# Tuning an antibody against a helix-hairpin-helix domain

The surface this antibody Fv covered was a patch of short helices and connecting loops, mixing hydrophobic, polar and charged side chains. It belonged to a helix-hairpin-helix domain-containing protein from a Gammaproteobacteria bacterium. Nothing here was measured: all structures and binding effects are computational predictions.

Target: MKLISQSAVLATFLFSATLNASPVNINTASASDIAKSLSGIGMSKAQQVVKYRQKNGNFQNAADIVLVKGIGSSTYEKNKADILIK

Starting Fv: VH: QVQLVQSGAEVKKPGSSVKVSCKASGGSFSFYVISWVRQAPGQGLEWMGGILRIVGGANYAQKFQGRVTITADESTSTAYMELSSLRSEDTAVYYCARIDLNDSSDPGYRSDGFDIWGQGTTVTVSS VL: QSALTQPASVSASPGQSITISCTGTSSDIGDSDDVSWYQQHPGKAPKLLIFDVSKRPSGVSHRFSGSKSGNTASLTISGLQAEDEADYYCSSSPLPRGLVFGTGTKVTVL

The two are predicted to dock like this:
Amino acid sequence: MKLISQSAVLATFLFSATLNASPVNINTASASDIAKSLSGIGMSKAQQVVKYRQKNGNFQNAADIVLVKGIGSSTYEKNKADILIK
Amino acid sequence: QVQLVQSGAEVKKPGSSVKVSCKASGGSFSFYVISWVRQAPGQGLEWMGGILRIVGGANYAQKFQGRVTITADESTSTAYMELSSLRSEDTAVYYCARIDLNDSSDPGYRSDGFDIWGQGTTVTVSS
Amino acid sequence: QSALTQPASVSASPGQSITISCTGTSSDIGDSDDVSWYQQHPGKAPKLLIFDVSKRPSGVSHRFSGSKSGNTASLTISGLQAEDEADYYCSSSPLPRGLVFGTGTKVTVL
Repeated sequence: MKLISQSAVLATFLFSATLNASPVNINTASASDIAKSLSGIGMSKAQQVVKYRQKNGNFQNAADIVLVKGIGSSTYEKNKADILIK
Repeated sequence: QVQLVQSGAEVKKPGSSVKVSCKASGGSFSFYVISWVRQAPGQGLEWMGGILRIVGGANYAQKFQGRVTITADESTSTAYMELSSLRSEDTAVYYCARIDLNDSSDPGYRSDGFDIWGQGTTVTVSS
Repeated sequence: QSALTQPASVSASPGQSITISCTGTSSDIGDSDDVSWYQQHPGKAPKLLIFDVSKRPSGVSHRFSGSKSGNTASLTISGLQAEDEADYYCSSSPLPRGLVFGTGTKVTVL
């Protein structure tokens, strides 16, 4: 049971690594969901996304994510198809 | 190597408008935040507004809302600031300045300060 | 939206250290990571000294350092030199995506 579990977990982890970016609504999602969904955005940056929208109001465009500290052009371009505002 | 080059000095009459240009060398314009900052003689720095081309809009300081229009032309890497209904108190040096949101060479790193400034454009409003 | 408060002037002798304060509200300074400092010599455009409260751009002397405590940001100039005689401005980017400068501080080297 434990050996099969670890092999299944490893295979699931490797499969998830090949599909690291997935759609997420940056106006409603938790920091945890943002970090899981967007490549190059870990928990610290995802918390900054949530802090930004709480302080500034909802993002009006996906590109507005570059206004969040620590998120620049490369992270935006990598994820732009997966950054939803609605 | 990146420079911001502004248009030349202007002498204007009250009630007219002025449009100042700010051309960026190097062509990385779409991720530049271009802001306009003015400084009246003997006074401090005053932010007027800014534009970020990739997000398509300009933001203005409340004091200038309704009198200032900031635009950008990505094909020429040039930002513009137009100030209408000029008064004598609009006599100042007008600067453009940039924040670069491009982090291609160092992902996740950005300088969030105005690291490049134009040379300034003197606008004199007199009757 | 009020300008950030700085002392009008500060003076000291060469080799001494000075500190320039920049005070705002919690939204301007206390909760902000976007505090910057600029040096301006007469007739020149401002030059960035410090960004993100305490970071120095490449080419800026280690004699310049920035910090923040509560609603007050500070610029420290150690080993004061004649060329440090200039005007100094802080800035913050309060909501929504606006920017505000401090009132400016004239530094005189005695």

Numbering runs sequentially along each chain. Binder residues carry VH or VL; unlabelled ones are the target's. Each variant was built on the incumbent, the best design so far, and compared with it.

## VH D103S and VH R110L

VH D103 lay against G72 and hydrogen-bonded to S73 and S74, while VH R110 bonded to the backbone of V66, V68 and I71. With both swapped, predicted affinity decreased, and the model could not place the binder confidently. Leucine cannot replace arginine's hydrogen bonds, though either swap could have been responsible.

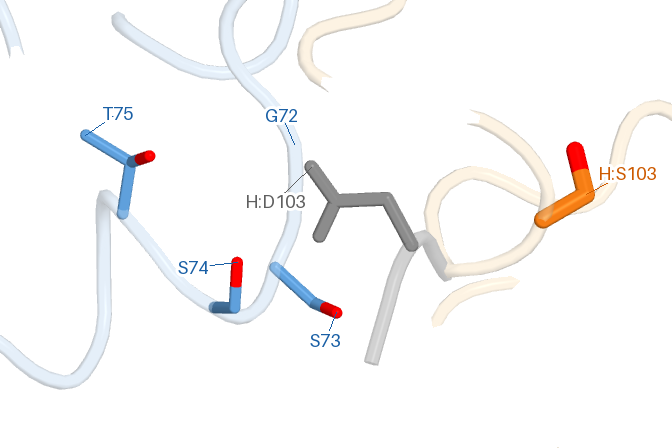
VH D103S overlaid on the earlier pose near G72–T75, with the old side chain gray, the new one orange and target residues blue. These views use one predicted model apiece and draw its polar contacts as dashes; the discussion ignores those that don't recur across predictions.

## VH F31L and VH I54P

VH F31 rested on S73 and Y76; VH I54 grazed A63. Predicted binding was essentially unchanged. The leucine kept both contacts and added V66, while the proline made no lasting contact, suggesting the aromatic ring was dispensable.

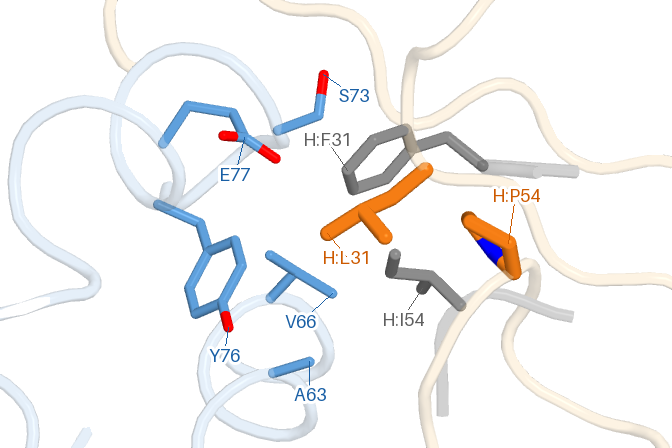
VH F31L and VH I54P with A63, V66, S73 and Y76.

## VH D103G and VH R110L

These swaps again removed the side chains bonding to S73, S74 and the V66–I71 backbone. The variant underperformed in silico and had no reliable pose. Glycine may have loosened the loop, but the shared leucine prevented separating the effects.

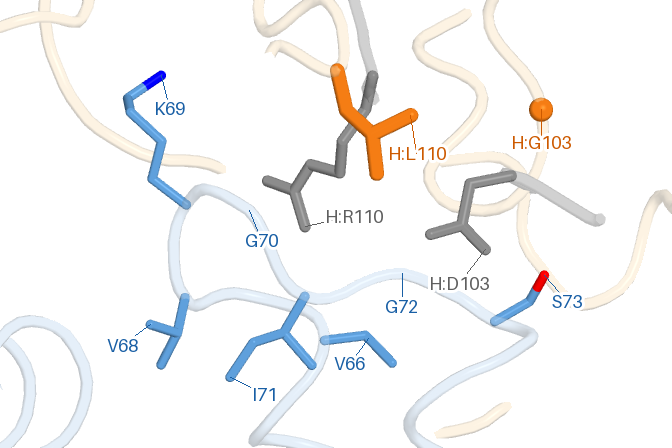
VH R110L and VH D103G overlaid on the earlier pose beside V66 and V68–S73.

## VH D103T and VH D112K

VH D103 held S73 and S74, and VH D112 formed a salt bridge with K69. The swaps were predicted to impair binding, and the pose became uncertain. Lysine facing lysine was plausibly repulsive, on top of the lost carboxylate at VH 103.

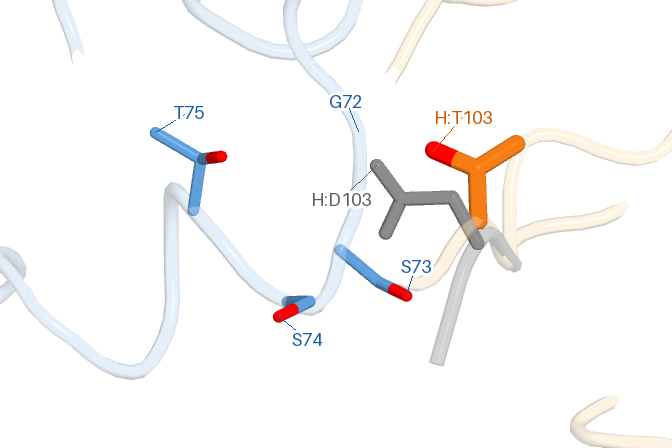
VH D103T near G72–T75.

## VH V55I, VH P107L, VH D112E and VL R97L

VH V55 touched A63 and D64, VH P107 brushed S74, VH D112 paired with K69, and VL R97 had no stable partner. Predicted affinity held level. VH I55 and VL L97 both reached L67, but VH E112 met K69 without a salt bridge, so gains and losses may have cancelled.

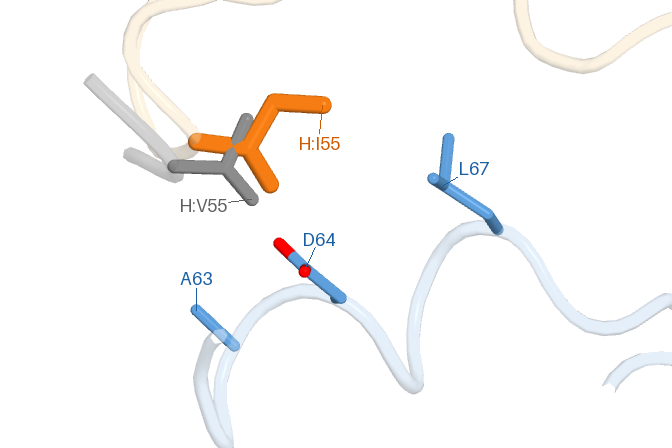
VH V55I with A63, D64 and L67.

## VH F31Q and VH L101M

VH F31 sat on S73 and Y76; VH L101 lay against V66 and made a backbone hydrogen bond with S73. The model saw little difference in binding. Methionine preserved the leucine's contacts, and glutamine traded Y76 for a hydrogen bond to S73, apparently an even exchange.

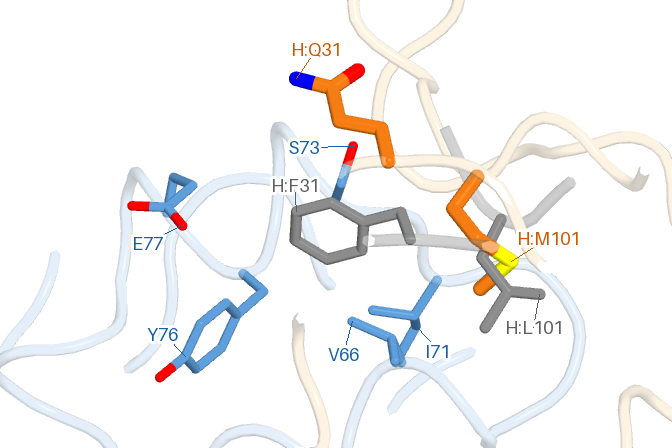
VH L101M and VH F31Q with V66, S73 and Y76.

## VH V55T and VL R97I

VH V55 leaned on A63 and D64, while VL R97 had no steady contact. Predicted affinity increased, making this the incumbent. Threonine, shaped like valine but bearing a hydroxyl, hydrogen-bonded to D64 and reached N61. Isoleucine settled on hydrophobic L67, as did VH L52. Both swaps matched their surroundings, and either could have helped.

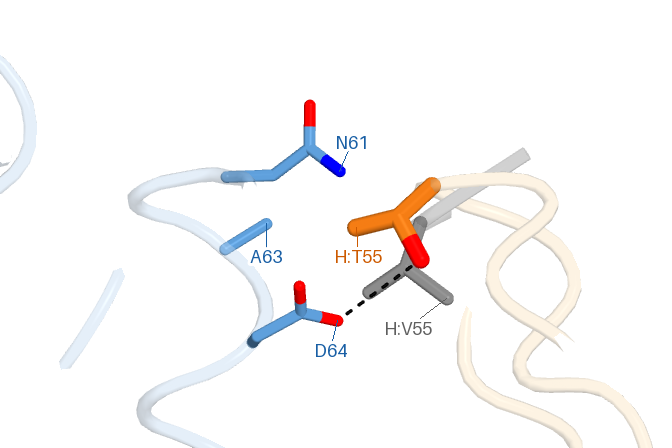
VH V55T with N61, A63 and D64.

## VH T55N, VH N102Y, VH P107H and VH R110Y

VH T55 bonded to D64, VH N102 to S73 and VH R110 to the V66–I71 backbone; VH P107 touched S74. The variant was far less likely to bind, by the model, and lacked a trustworthy pose. Bulky rings probably disrupted CDR-H3's hydrogen bonding, though no single swap could be blamed.

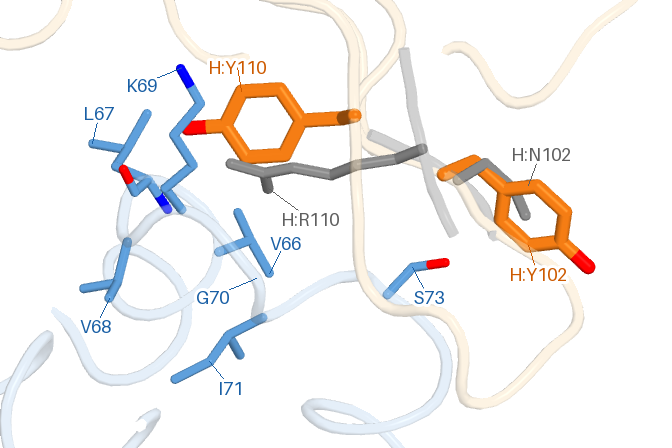
VH R110Y and VH N102Y near V66–I71 and S73.

## VH D103T and VL L95P

VH D103 gripped the G72–S74 stretch, and VL L95 only skimmed Y52 and N56. Predicted affinity fell. The proline sat closer to Y52 and N56, but threonine scarcely touched the aspartate's former partners. A short, neutral side chain seemed a poor substitute for the carboxylate.

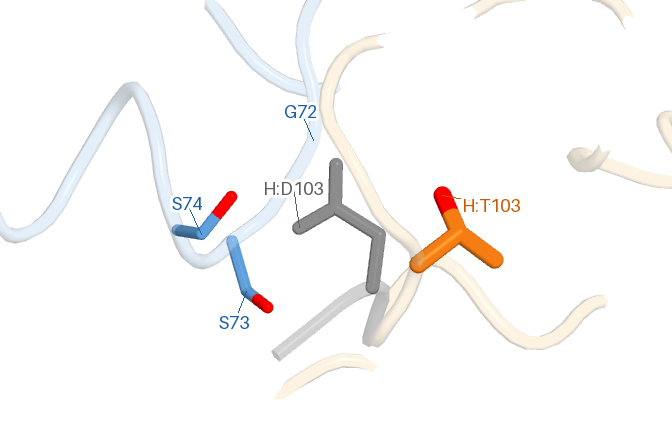
VH D103T with G72, S73 and S74.

## VL S27P and VL D34L

VL S27 was away from the interface; VL D34 formed a salt bridge with K69. The variant tied with the incumbent in silico. Leucine hardly touched K69, and VH D112 and VL D52 lost their bridges too, but VL D33 formed one. Neighbouring acids could apparently cover for each other.

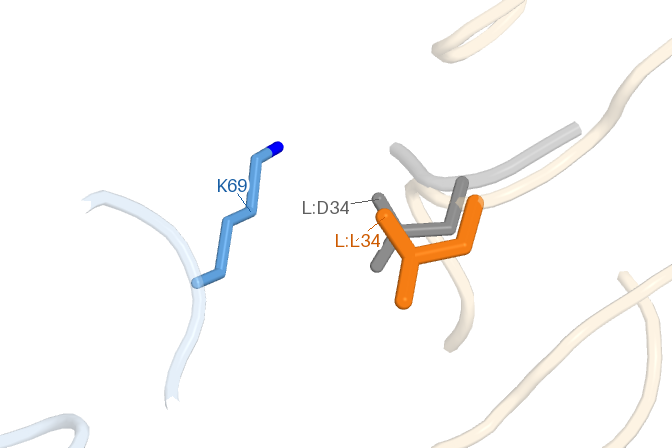
VL D34L beside K69.

## VH L101V and VL L95T

VH L101 contacted V66 and the S73 backbone, while VL L95 grazed Y52 and N56. This pair underperformed in silico. Valine kept the leucine's contacts and threonine rested on Y52. VH T55 no longer lay against D64, but the contacts offered no clear explanation.

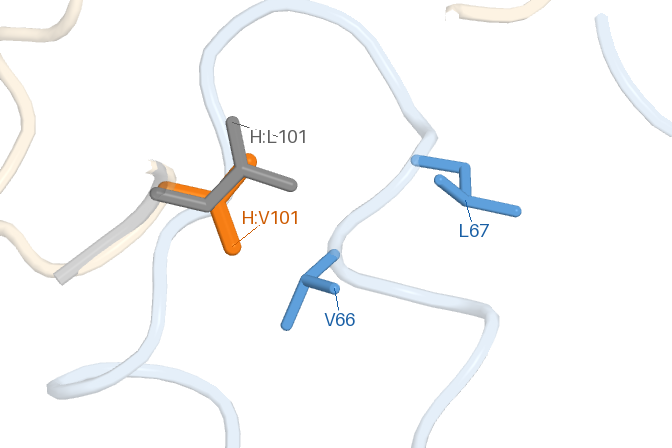
VH L101V near V66 and L67.

## VH L101P and VH S104T

VH L101 again held V66 and S73; VH S104 brushed S73 and S74. The swaps were predicted to improve binding and were carried forward. Proline kept the same contacts, and threonine only grazed S74. Nearby, VH F31 reached E77 and VH D103 bonded to the G72 backbone, while VH N102 let go of S73. A subtly reshaped loop may have been responsible.

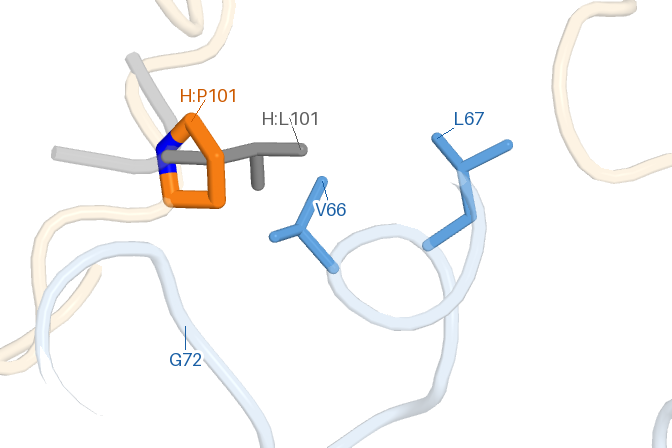
VH L101P with V66, L67 and G72.

## VL D33V and VL I97G

VL D33 lightly touched K69, and VL I97 rested on L67. Predicted affinity dropped sharply, with no dependable pose. Losing the hydrophobic cover on L67 was a plausible cause, although the valine was not tested alone.

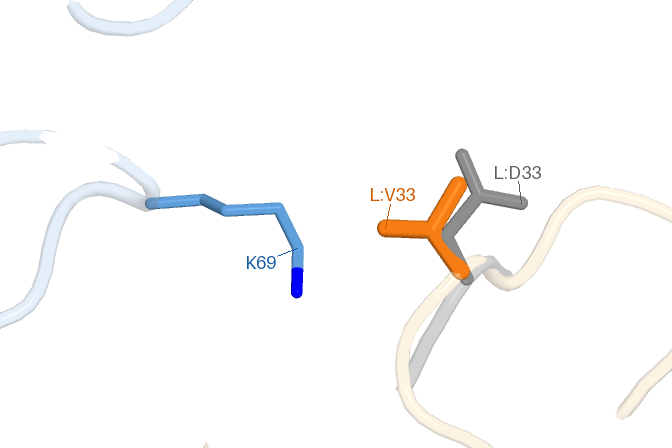
VL D33V overlaid on the earlier pose beside K69.

## VH G57T, VH P101L, VH G108D and VL D33L

Neither glycine had a steady contact, VH P101 held V66 and S73, and VL D33 skimmed K69. The variant outperformed the incumbent in silico and replaced it. VH T57 hydrogen-bonded to D64, and the restored VH L101 kept the proline's contacts. VH D108 and VL L33 had no stable partners, leaving the extra hydroxyl at D64 as the most visible candidate for the gain.

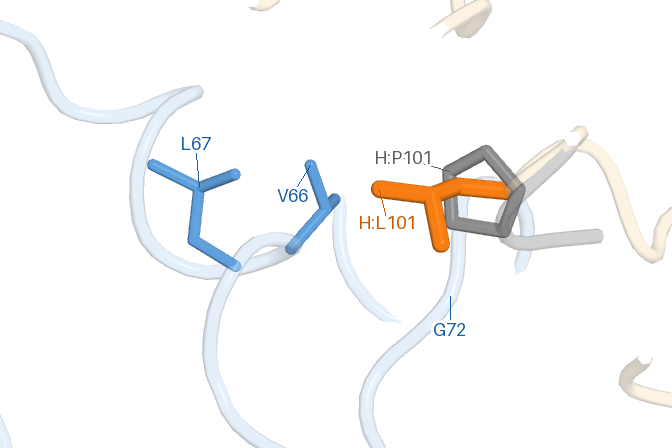
VH P101L with V66, L67 and G72.

## VL P94E and VL L95S

VL P94 made no lasting contact, while VL L95 now lay against Y52. Predicted affinity rose, and both swaps were kept. Serine stayed on Y52 and glutamate reached K55, where opposite charges probably helped.

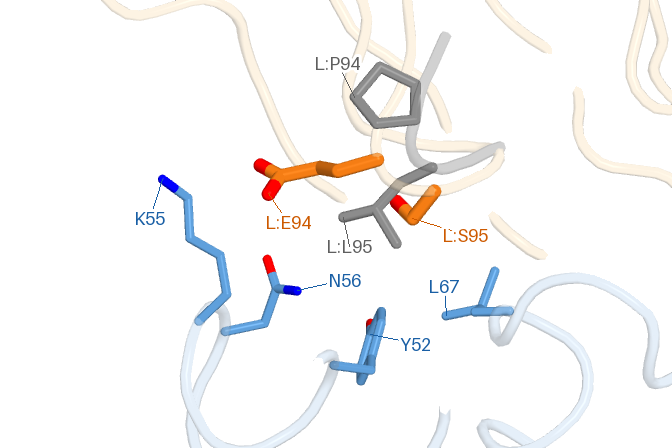
VL L95S and VL P94E with Y52, K55 and N56.

## VH T57R and VL S95Y

VH T57 bonded to D64, and VL S95 touched Y52. Predicted binding stayed about the same. Arginine met D64 without a hydrogen bond or salt bridge, tyrosine added N56, and VL E94 lost K55. The added bulk seemingly just traded contacts.

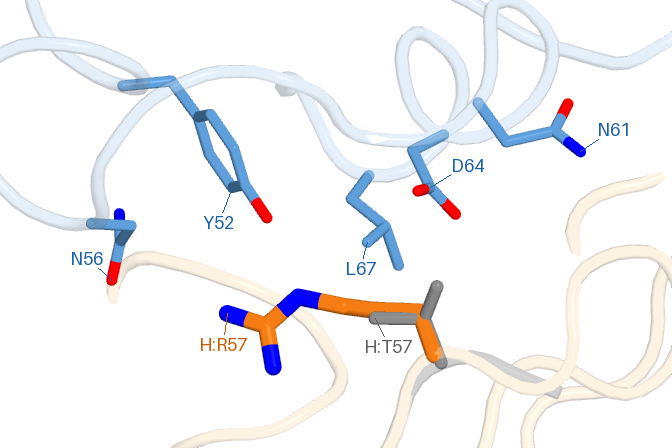
VH T57R near N61, D64 and L67.

## VH R53A and VH I54N

VH R53 had no steady partner, and VH I54 grazed A63. The variant was more likely to bind, by the model, and became the incumbent. Alanine made no contact and asparagine still only grazed A63, so the contacts left the gain unexplained.

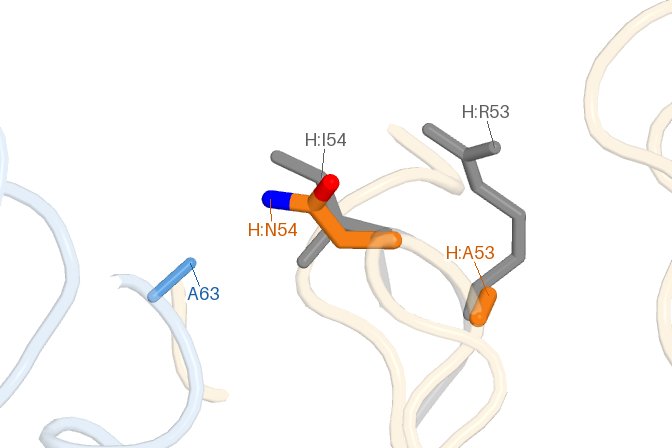
VH I54N and VH R53A near A63.

## VH D103E, VH T104L, VL E94R and VL I97E

VH D103 held G72–S74, VH T104 brushed S73 and S74, VL E94 by now formed a salt bridge with K55, and VL I97 covered L67. These swaps were predicted to impair binding severely, and no convincing pose emerged. Arginine facing K55, a charge against L67 and a longer acid at VH 103 were all plausible culprits.

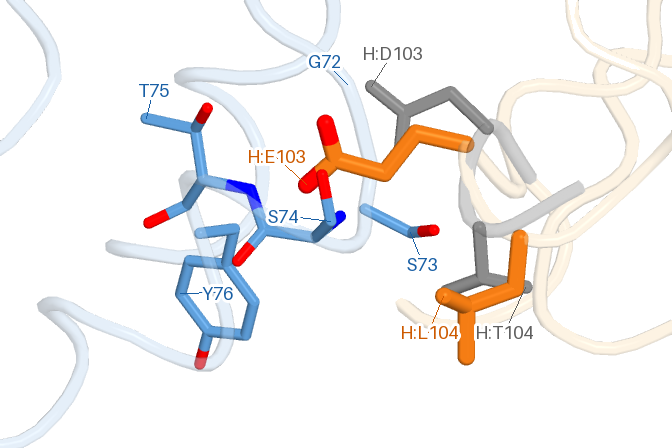
VH D103E and VH T104L overlaid on the earlier pose near G72–Y76.

## The resulting design

The overall best carried VH R53A, I54N, V55T, G57T, S104T and G108D, plus VL D33L, P94E, L95S and R97I. It far outperformed the start in silico, with a confidently modelled interface.

Final Fv: VH: QVQLVQSGAEVKKPGSSVKVSCKASGGSFSFYVISWVRQAPGQGLEWMGGILANTGTANYAQKFQGRVTITADESTSTAYMELSSLRSEDTAVYYCARIDLNDTSDPDYRSDGFDIWGQGTTVTVSS VL: QSALTQPASVSASPGQSITISCTGTSSDIGDSLDVSWYQQHPGKAPKLLIFDVSKRPSGVSHRFSGSKSGNTASLTISGLQAEDEADYYCSSSESPIGLVFGTGTKVTVL

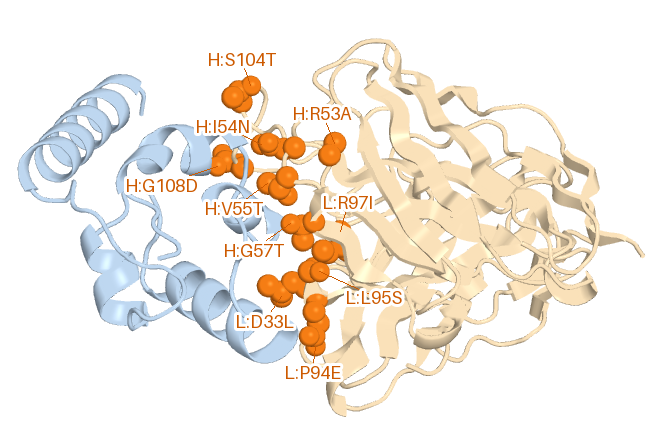
The final complex, target pale blue and binder pale orange, with changed side chains as orange spheres.

## What this target wants

The predictions favored keeping VH D103 against G72–S74 and VH R110 against the backbone of V66, V68 and I71. Every variant replacing either fared worse, though always alongside other swaps.

They also favored hydrophobic cover for V66 and L67, from VH F31, VH L52, VH L101, VL P96 and VL I97. Threonines at VH 55 and VH 57 suited D64, and acids suited the lysines: VL E94 for K55, and VL D34 or a neighbour for K69. VH 31 and the Y52-facing VL 95 tolerated varied side chains.

The predictions argued against positive charges facing K55 or K69, glycine or glutamate at VL 97, and bulky rings crowded into CDR-H3.